The target is a DUF6966 domain-containing protein from Xanthomonadaceae, and the sequence used here may be just one domain of it. The site is a largely nonpolar stretch of loop, flanked by acidic residues on helices.

Target sequence: MDDRAAQLDELIRELSALCDLLARDSACEWRRHFVSCLHQAEALTDNPLDQQSLNLLSGSVMSVFGGMGSFNDYVPFKHGRLIAGMEALDEASGRVHEAALALRVIAVRD

The starting design is a minibinder of 73 residues: SNELTAESFQEFLRDAALETKDRSVKQVFKYALVLAKGLSAEEGVEALFEAAAANLSPEGYEEVARRYRAFRN

This is the structural model for those sequences.
Amino acid sequence: MDDRAAQLDELIRELSALCDLLARDSACEWRRHFVSCLHQAEALTDNPLDQQSLNLLSGSVMSVFGGMGSFNDYVPFKHGRLIAGMEALDEASGRVHEAALALRVIAVRD
Amino acid sequence: SNELTAESFQEFLRDAALETKDRSVKQVFKYALVLAKGLSAEEGVEALFEAAAANLSPEGYEEVARRYRAFRN
Repeated sequence: MDDRAAQLDELIRELSALCDLLARDSACEWRRHFVSCLHQAEALTDNPLDQQSLNLLSGSVMSVFGGMGSFNDYVPFKHGRLIAGMEALDEASGRVHEAALALRVIAVRD
Repeated sequence: SNELTAESFQEFLRDAALETKDRSVKQVFKYALVLAKGLSAEEGVEALFEAAAANLSPEGYEEVARRYRAFRN
């Protein structure tokens, strides 16, 4: 099985699951970013895979993790109440991060 | 045991959020940490327990209380 194609399919599944969770919070601005990443990933399945495109996709997904004001600071609360069904947010976002990281290849130098 | 300061309380919340396995309790600790960054330690404790009471089962609330007691002693 083509490992790169399988890894991309996994990222697509995880991005789709995260986007579905974030849809429960209509005020969440982060969903637009992950929907854009999902569309980018899906477009790559329609074309021959190249590592540069996979690295760019991985970078786009990971760009919102870490740092002040990042997605890591997002909490799924509205008016002091946890939004129903978003208890799993940390696991879903973690799976996206791991899947994106798995696609990344650091150049090996001679 | 730690003296109760804004800094030690925020550290407690961060650690509790990482260690807690219950998904709802974890989210309450993360929420309390966001709130605490603008509050005194005492106000932060009040915000934590208010969030816990509003969002958790009696069992989840007790886990928050148990972890806080352990932090204070």

All structures and effects on binding described here come from computational prediction, not from laboratory measurement.

The binder initially meets the target mainly through helix 2. Its R23, K26 and K30 face the acidic target residues E87, D90 and E91, while its Q27, Y31 and V34 lie along the target loop from V75 to L82. From helix 3, A54 and N55 form hydrogen bonds with that loop. Each variant makes one edit to the parent sequence, meaning the best design so far, and is compared with it.

Q27R replaces a helix 2 glutamine that rests against target P76, F77 and L82 and hydrogen bonds to D90. Computed binding goes down. The arginine forms a salt bridge with D90 but loses P76, and among other shifts, binder R23 moves its packing from target E87, A88 and E91 to D90. The new charge pair may not repay these losses.

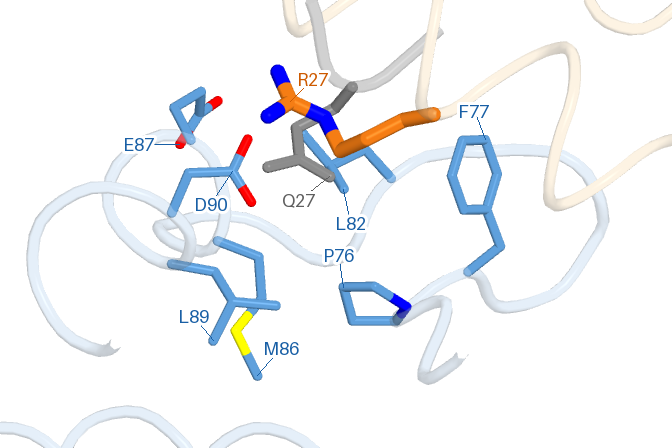
Q27R is shown near target P76, F77, L82 and D90, with the old side chain in gray, the new one in orange and target residues in blue. Dashes in these pictures mark polar contacts in a single prediction; the text goes by what most predictions agree on, which may be fewer bonds.

On helix 3, A54Y changes an alanine whose backbone hydrogen bonds to target R81. The result is a drop in computed binding. The tyrosine only grazes target G80 and R81 and the hydrogen bond is gone, so the ring seems to cost a polar contact while offering little in return.

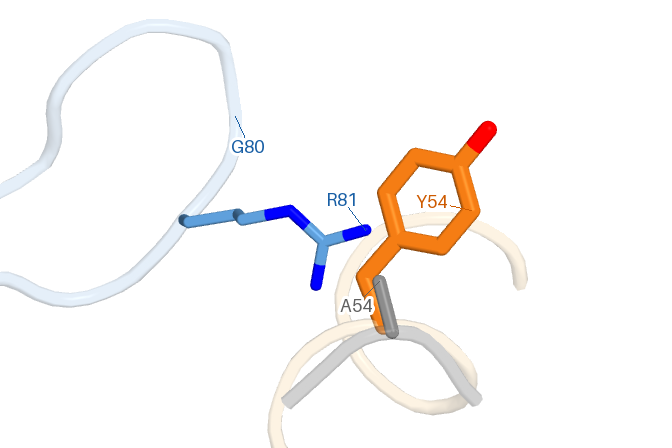
A54Y is shown beside target G80 and R81.

K26E reverses the charge of a helix 2 lysine that lies against target D90. Computed binding goes down sharply, and the binder can no longer be placed reliably on the target. Repulsion between the new glutamate and D90 is a likely cause.

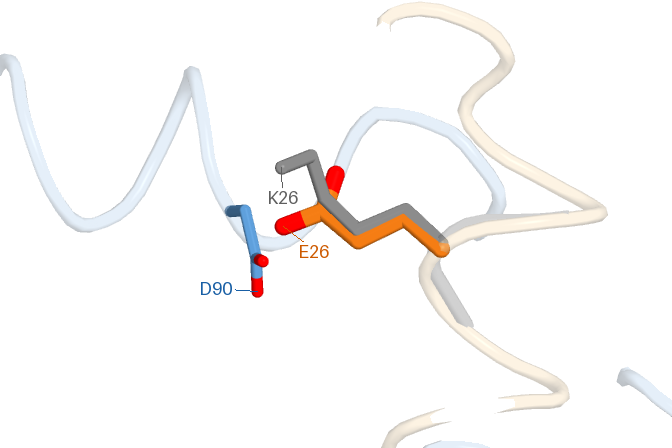
K26E is laid onto the parent's pose, next to target D90.

One helical turn along, binder K30 touches the same D90 and forms a salt bridge with it. With K30H, computed binding falls a long way, leaving no trustworthy bound arrangement. Histidine is shorter than lysine and mostly uncharged at neutral pH, so it probably cannot maintain the pairing.

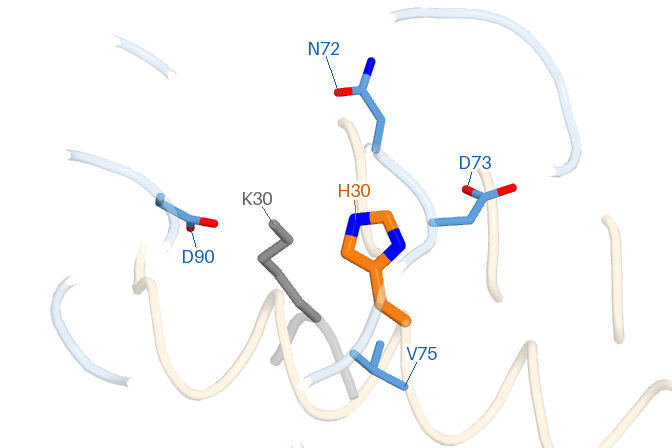
K30H is shown with target N72, D73, V75 and D90.

V28M lengthens a helix 2 side chain that only brushes target F77. Here computed binding goes down steeply, and the predicted complex is uncertain. So slight a contact does not explain the loss, though methionine might disturb the binder's own packing.

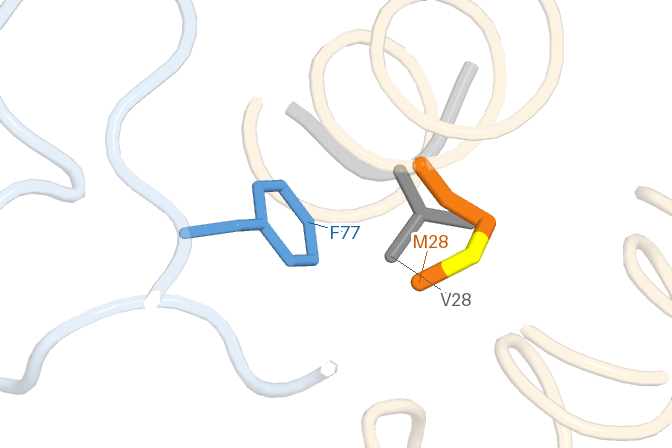
V28M is shown near target F77.

K37R exchanges one basic residue for another farther along helix 2, where the lysine has no consistent contact with the target. Computed binding goes up, and R37 enters the parent sequence. The arginine forms a salt bridge with target D73. Its broad guanidinium group suits a carboxylate, but a new contact need not be the cause of a gain, and a larger, flatter side chain may simply sit better here.

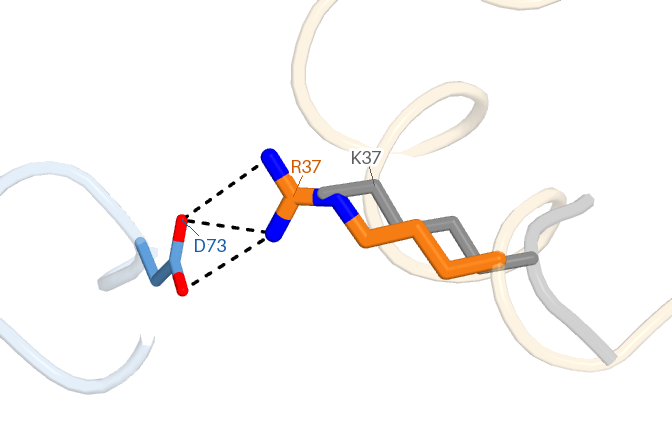
K37R is shown with target D73.

Binder Y31, on helix 2, lies across target V75, F77 and G80. The edit Y31N sends computed binding far down, with no dependable placement of the binder. A small polar amide presumably cannot cover the loop surface as the aromatic ring does.

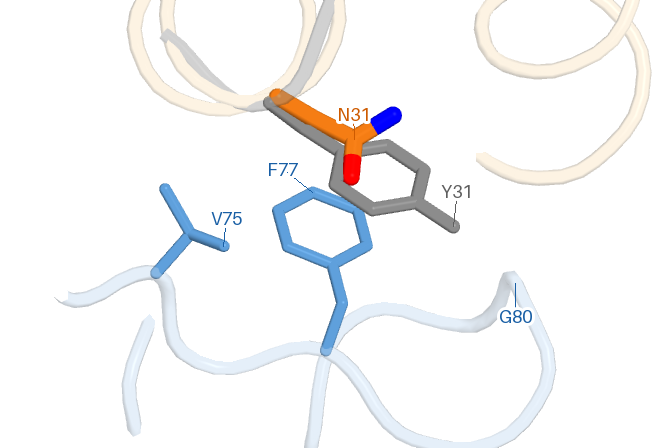
Y31N is laid onto the parent's pose, with target V75, F77 and G80.

S24L puts leucine early in helix 2, where serine makes only glancing contact with target L82 and E87. Computed binding stays about level, so the serine remains. The leucine settles against E87 and binder V34 gains contact with target V75, but binder R23 loses its packing against target E91. These changes may roughly cancel.

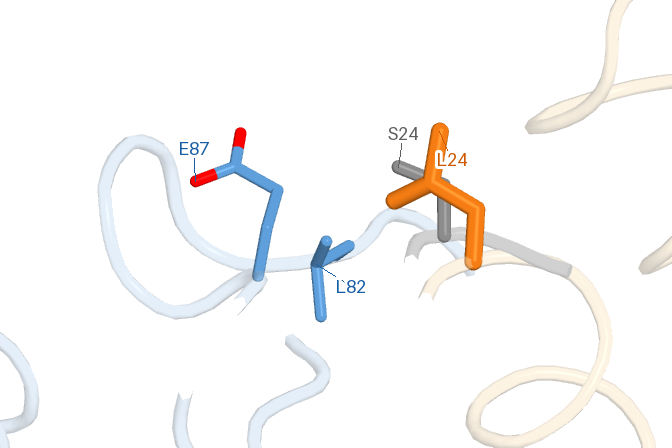
S24L is shown beside target L82 and E87.

R37Y replaces the binder arginine paired with target D73. There is little change in computed binding, and the parent sequence keeps R37. The tyrosine finds no lasting partner on the target, so the contacts do not explain why it does as well. The result suggests that the salt bridge is dispensable and may not be the whole reason arginine outperforms lysine.

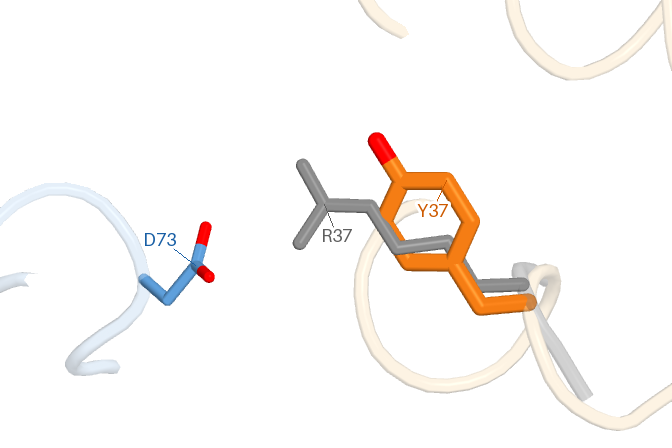
R37Y is shown near target D73.

On helix 3, N55 hydrogen bonds to the backbone of target G80 and L82 and leans against R81. N55H brings a large fall in computed binding, and no clear binding mode emerges. An asparagine amide can donate and accept hydrogen bonds at a spacing that suits exposed backbone, a geometry the histidine ring probably fails to match.

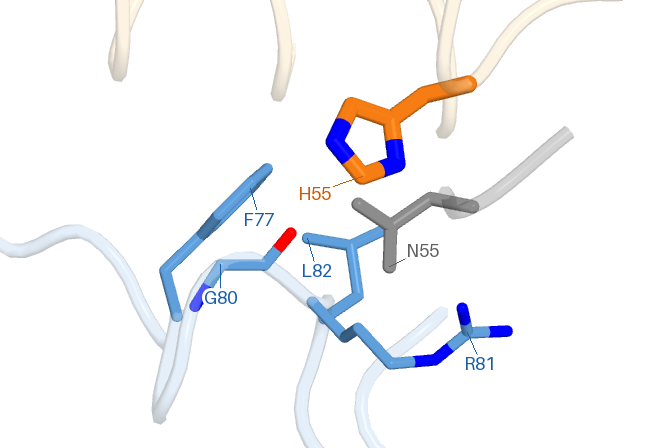
N55H is shown with target F77, G80, R81 and L82.

K30E substitutes an acid for the binder lysine that forms a salt bridge with target D90. Computed binding goes down. The glutamate sits near the like charge of D90, while binder Q27 loses target P76 and gains a hydrogen bond to the backbone of target M86. Loss of the positive charge plausibly hurts both K30E and K30H, although it does not explain why histidine fares worse.

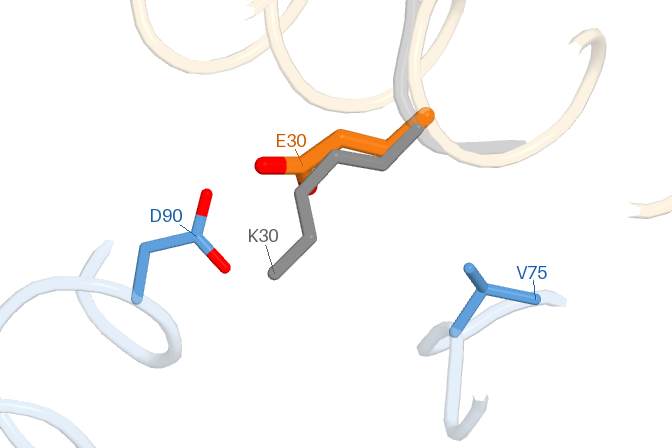
K30E is shown with target V75 and D90.

N55Y places a large aromatic residue where the binder's asparagine holds the backbone of target G80 and L82. Computed binding drops heavily, and the binder's position becomes uncertain. As with histidine, the likely trouble is a ring in a space suited to a small amide.

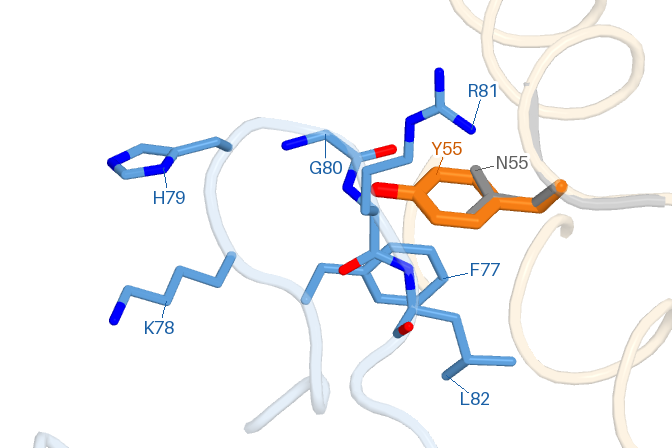
N55Y is laid onto the parent's pose, along the target loop from F77 to L82.

S24V gives the binder a valine in place of the serine that skims target L82 and E87. This edit takes computed binding up, and V24 joins R37 in the parent sequence. Valine fits against both target residues, whereas leucine engages only E87. A compact nonpolar group seems to fill the gap without displacing its neighbors.

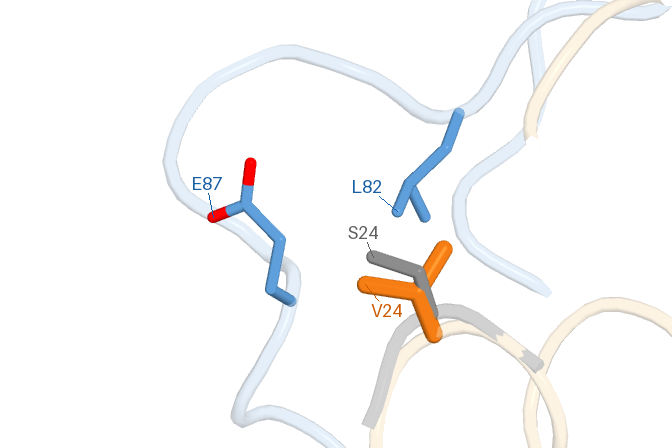
S24V is shown beside target L82 and E87.

In this parent sequence, binder Q27 touches target P76, F77 and L82. With Q27I, computed binding goes down. Isoleucine keeps P76 and F77 and adds E87, but both it and binder V24 lose their hold on target L82. Its branch close to the backbone may be an awkward shape for this patch.

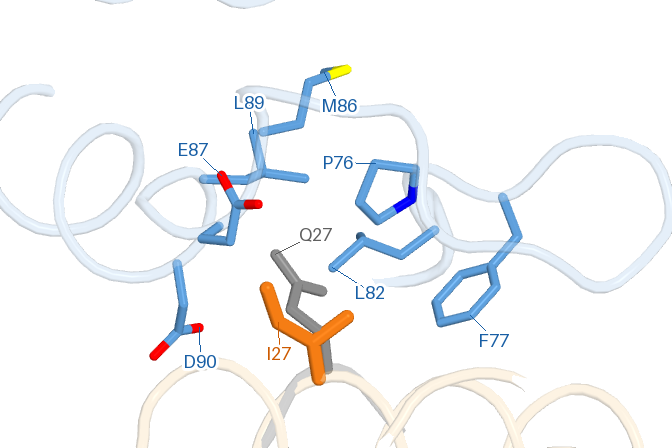
Q27I is shown with target P76, F77, L82 and E87.

Y31N is now made with V24 present, again replacing the ring that covers target V75, F77 and G80. Computed binding goes far down. This time the contacts can be read: asparagine still touches V75 and F77 but misses G80, and binder V34 picks up target D73. The tyrosine's size and reach therefore appear to matter.

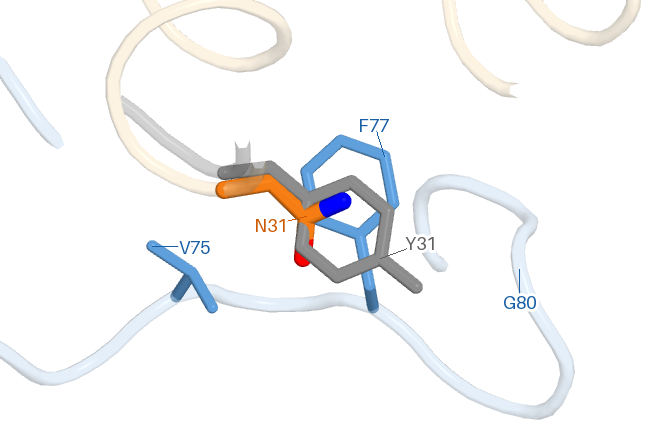
Y31N is shown against target V75, F77 and G80.

N55Y is also repeated in the V24 background, replacing the amide bonded to the backbone of target G80 and L82. Once more the fall in computed binding is large, and no convincing complex is predicted. Added packing on helix 2 apparently cannot stand in for these helix 3 hydrogen bonds.

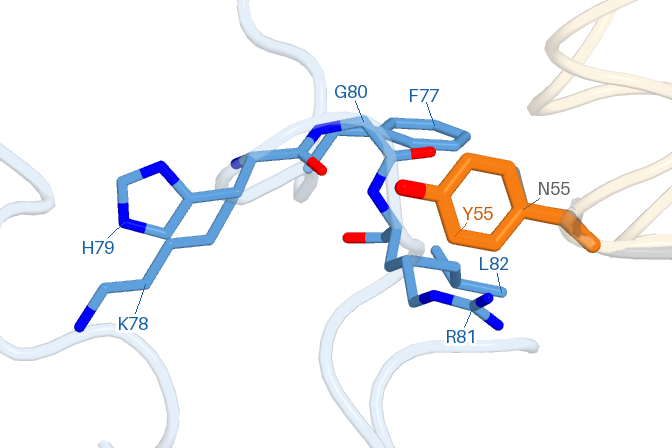
N55Y is laid onto the parent's pose, near target F77, G80, R81 and L82.

V34F enlarges a helix 2 residue that, in the current parent sequence, lightly touches target D73 and V75. Computed binding moves down. The phenylalanine does rest against V75, so the contacts alone do not account for the loss. The ring may be too bulky for this position.

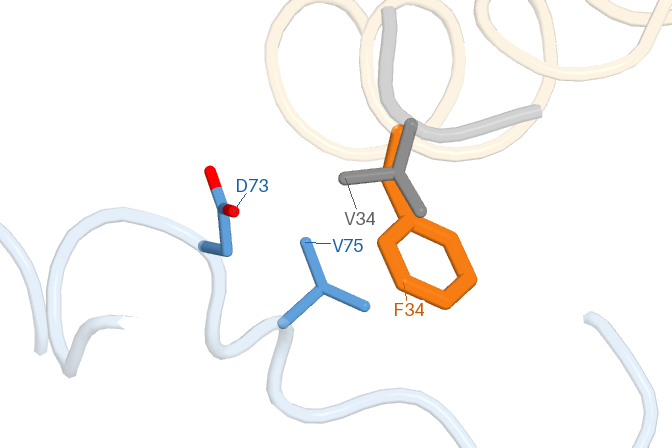
V34F is shown with target D73 and V75.

Q27L puts leucine in place of the binder glutamine lying against target P76, F77 and L82. Computed binding goes up, and L27 is carried forward. Leucine retains those partners and adds E87. Since arginine gives up P76 and isoleucine gives up L82, the advantage probably lies in a nonpolar side chain shaped to span the whole patch.

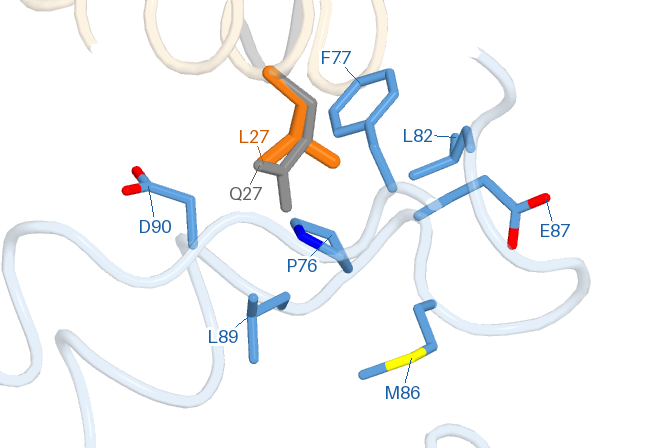
Q27L is shown with target P76, F77, L82 and E87.

Y31I trades the binder tyrosine over target V75, F77 and G80 for a branched aliphatic residue. Computed binding goes down by a wide margin, and the bound geometry is left in doubt. Taken with Y31N, this suggests that nonpolar character is not enough and that the loop favors a long, flat side chain.

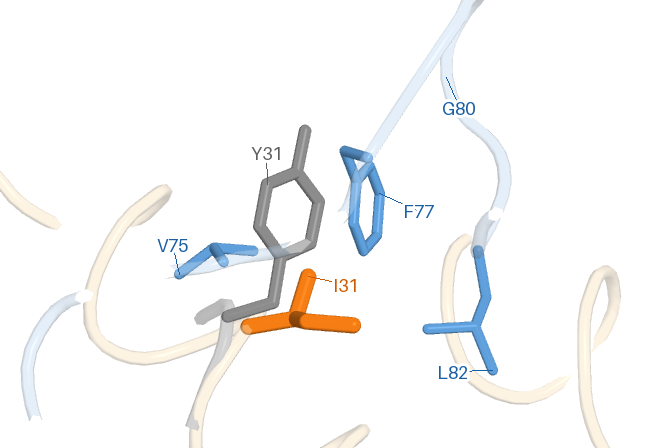
Y31I is shown with target V75, F77, G80 and L82.

The best design of the series carries S24V, Q27L and K37R. Its computed binding is far above that of the starting design, and its interface is predicted with confidence.

Final sequence: SNELTAESFQEFLRDAALETKDRVVKLVFKYALVLARGLSAEEGVEALFEAAAANLSPEGYEEVARRYRAFRN

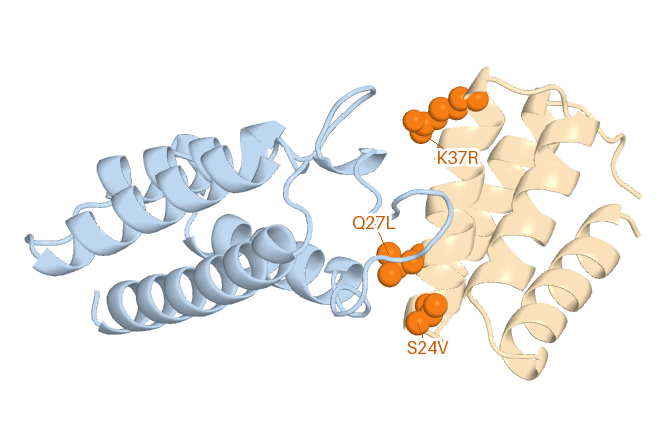
The whole final complex is shown with the target in pale blue, the binder in pale orange and the side chains that differ from the start as orange spheres.

For this target, the predictions favor a helix with closely fitted nonpolar side chains against the loop. Binder position 31 does best with tyrosine, covering target V75, F77 and G80. Position 27 prefers leucine, spanning target P76, F77, L82 and E87, and position 24 prefers a compact valine beside L82 and E87. On helix 3, the favored residues are asparagine at 55, bonded to the backbone of target G80 and L82, and a small alanine at 54, whose backbone bonds to target R81.

Around this center, the predictions favor positive charge facing the target's acids, above all binder K26 and K30 at target D90. Binder R23 pairs with target E91, though no variant tests its contribution. Arginine is preferred to lysine at binder position 37, near target D73, but tyrosine does about as well.

The binder edits to avoid, by these predictions, are acids near target D90, histidine at 30, smaller nonaromatic residues at 31, arginine or isoleucine at 27, and added bulk at 28, 34, 54 or 55.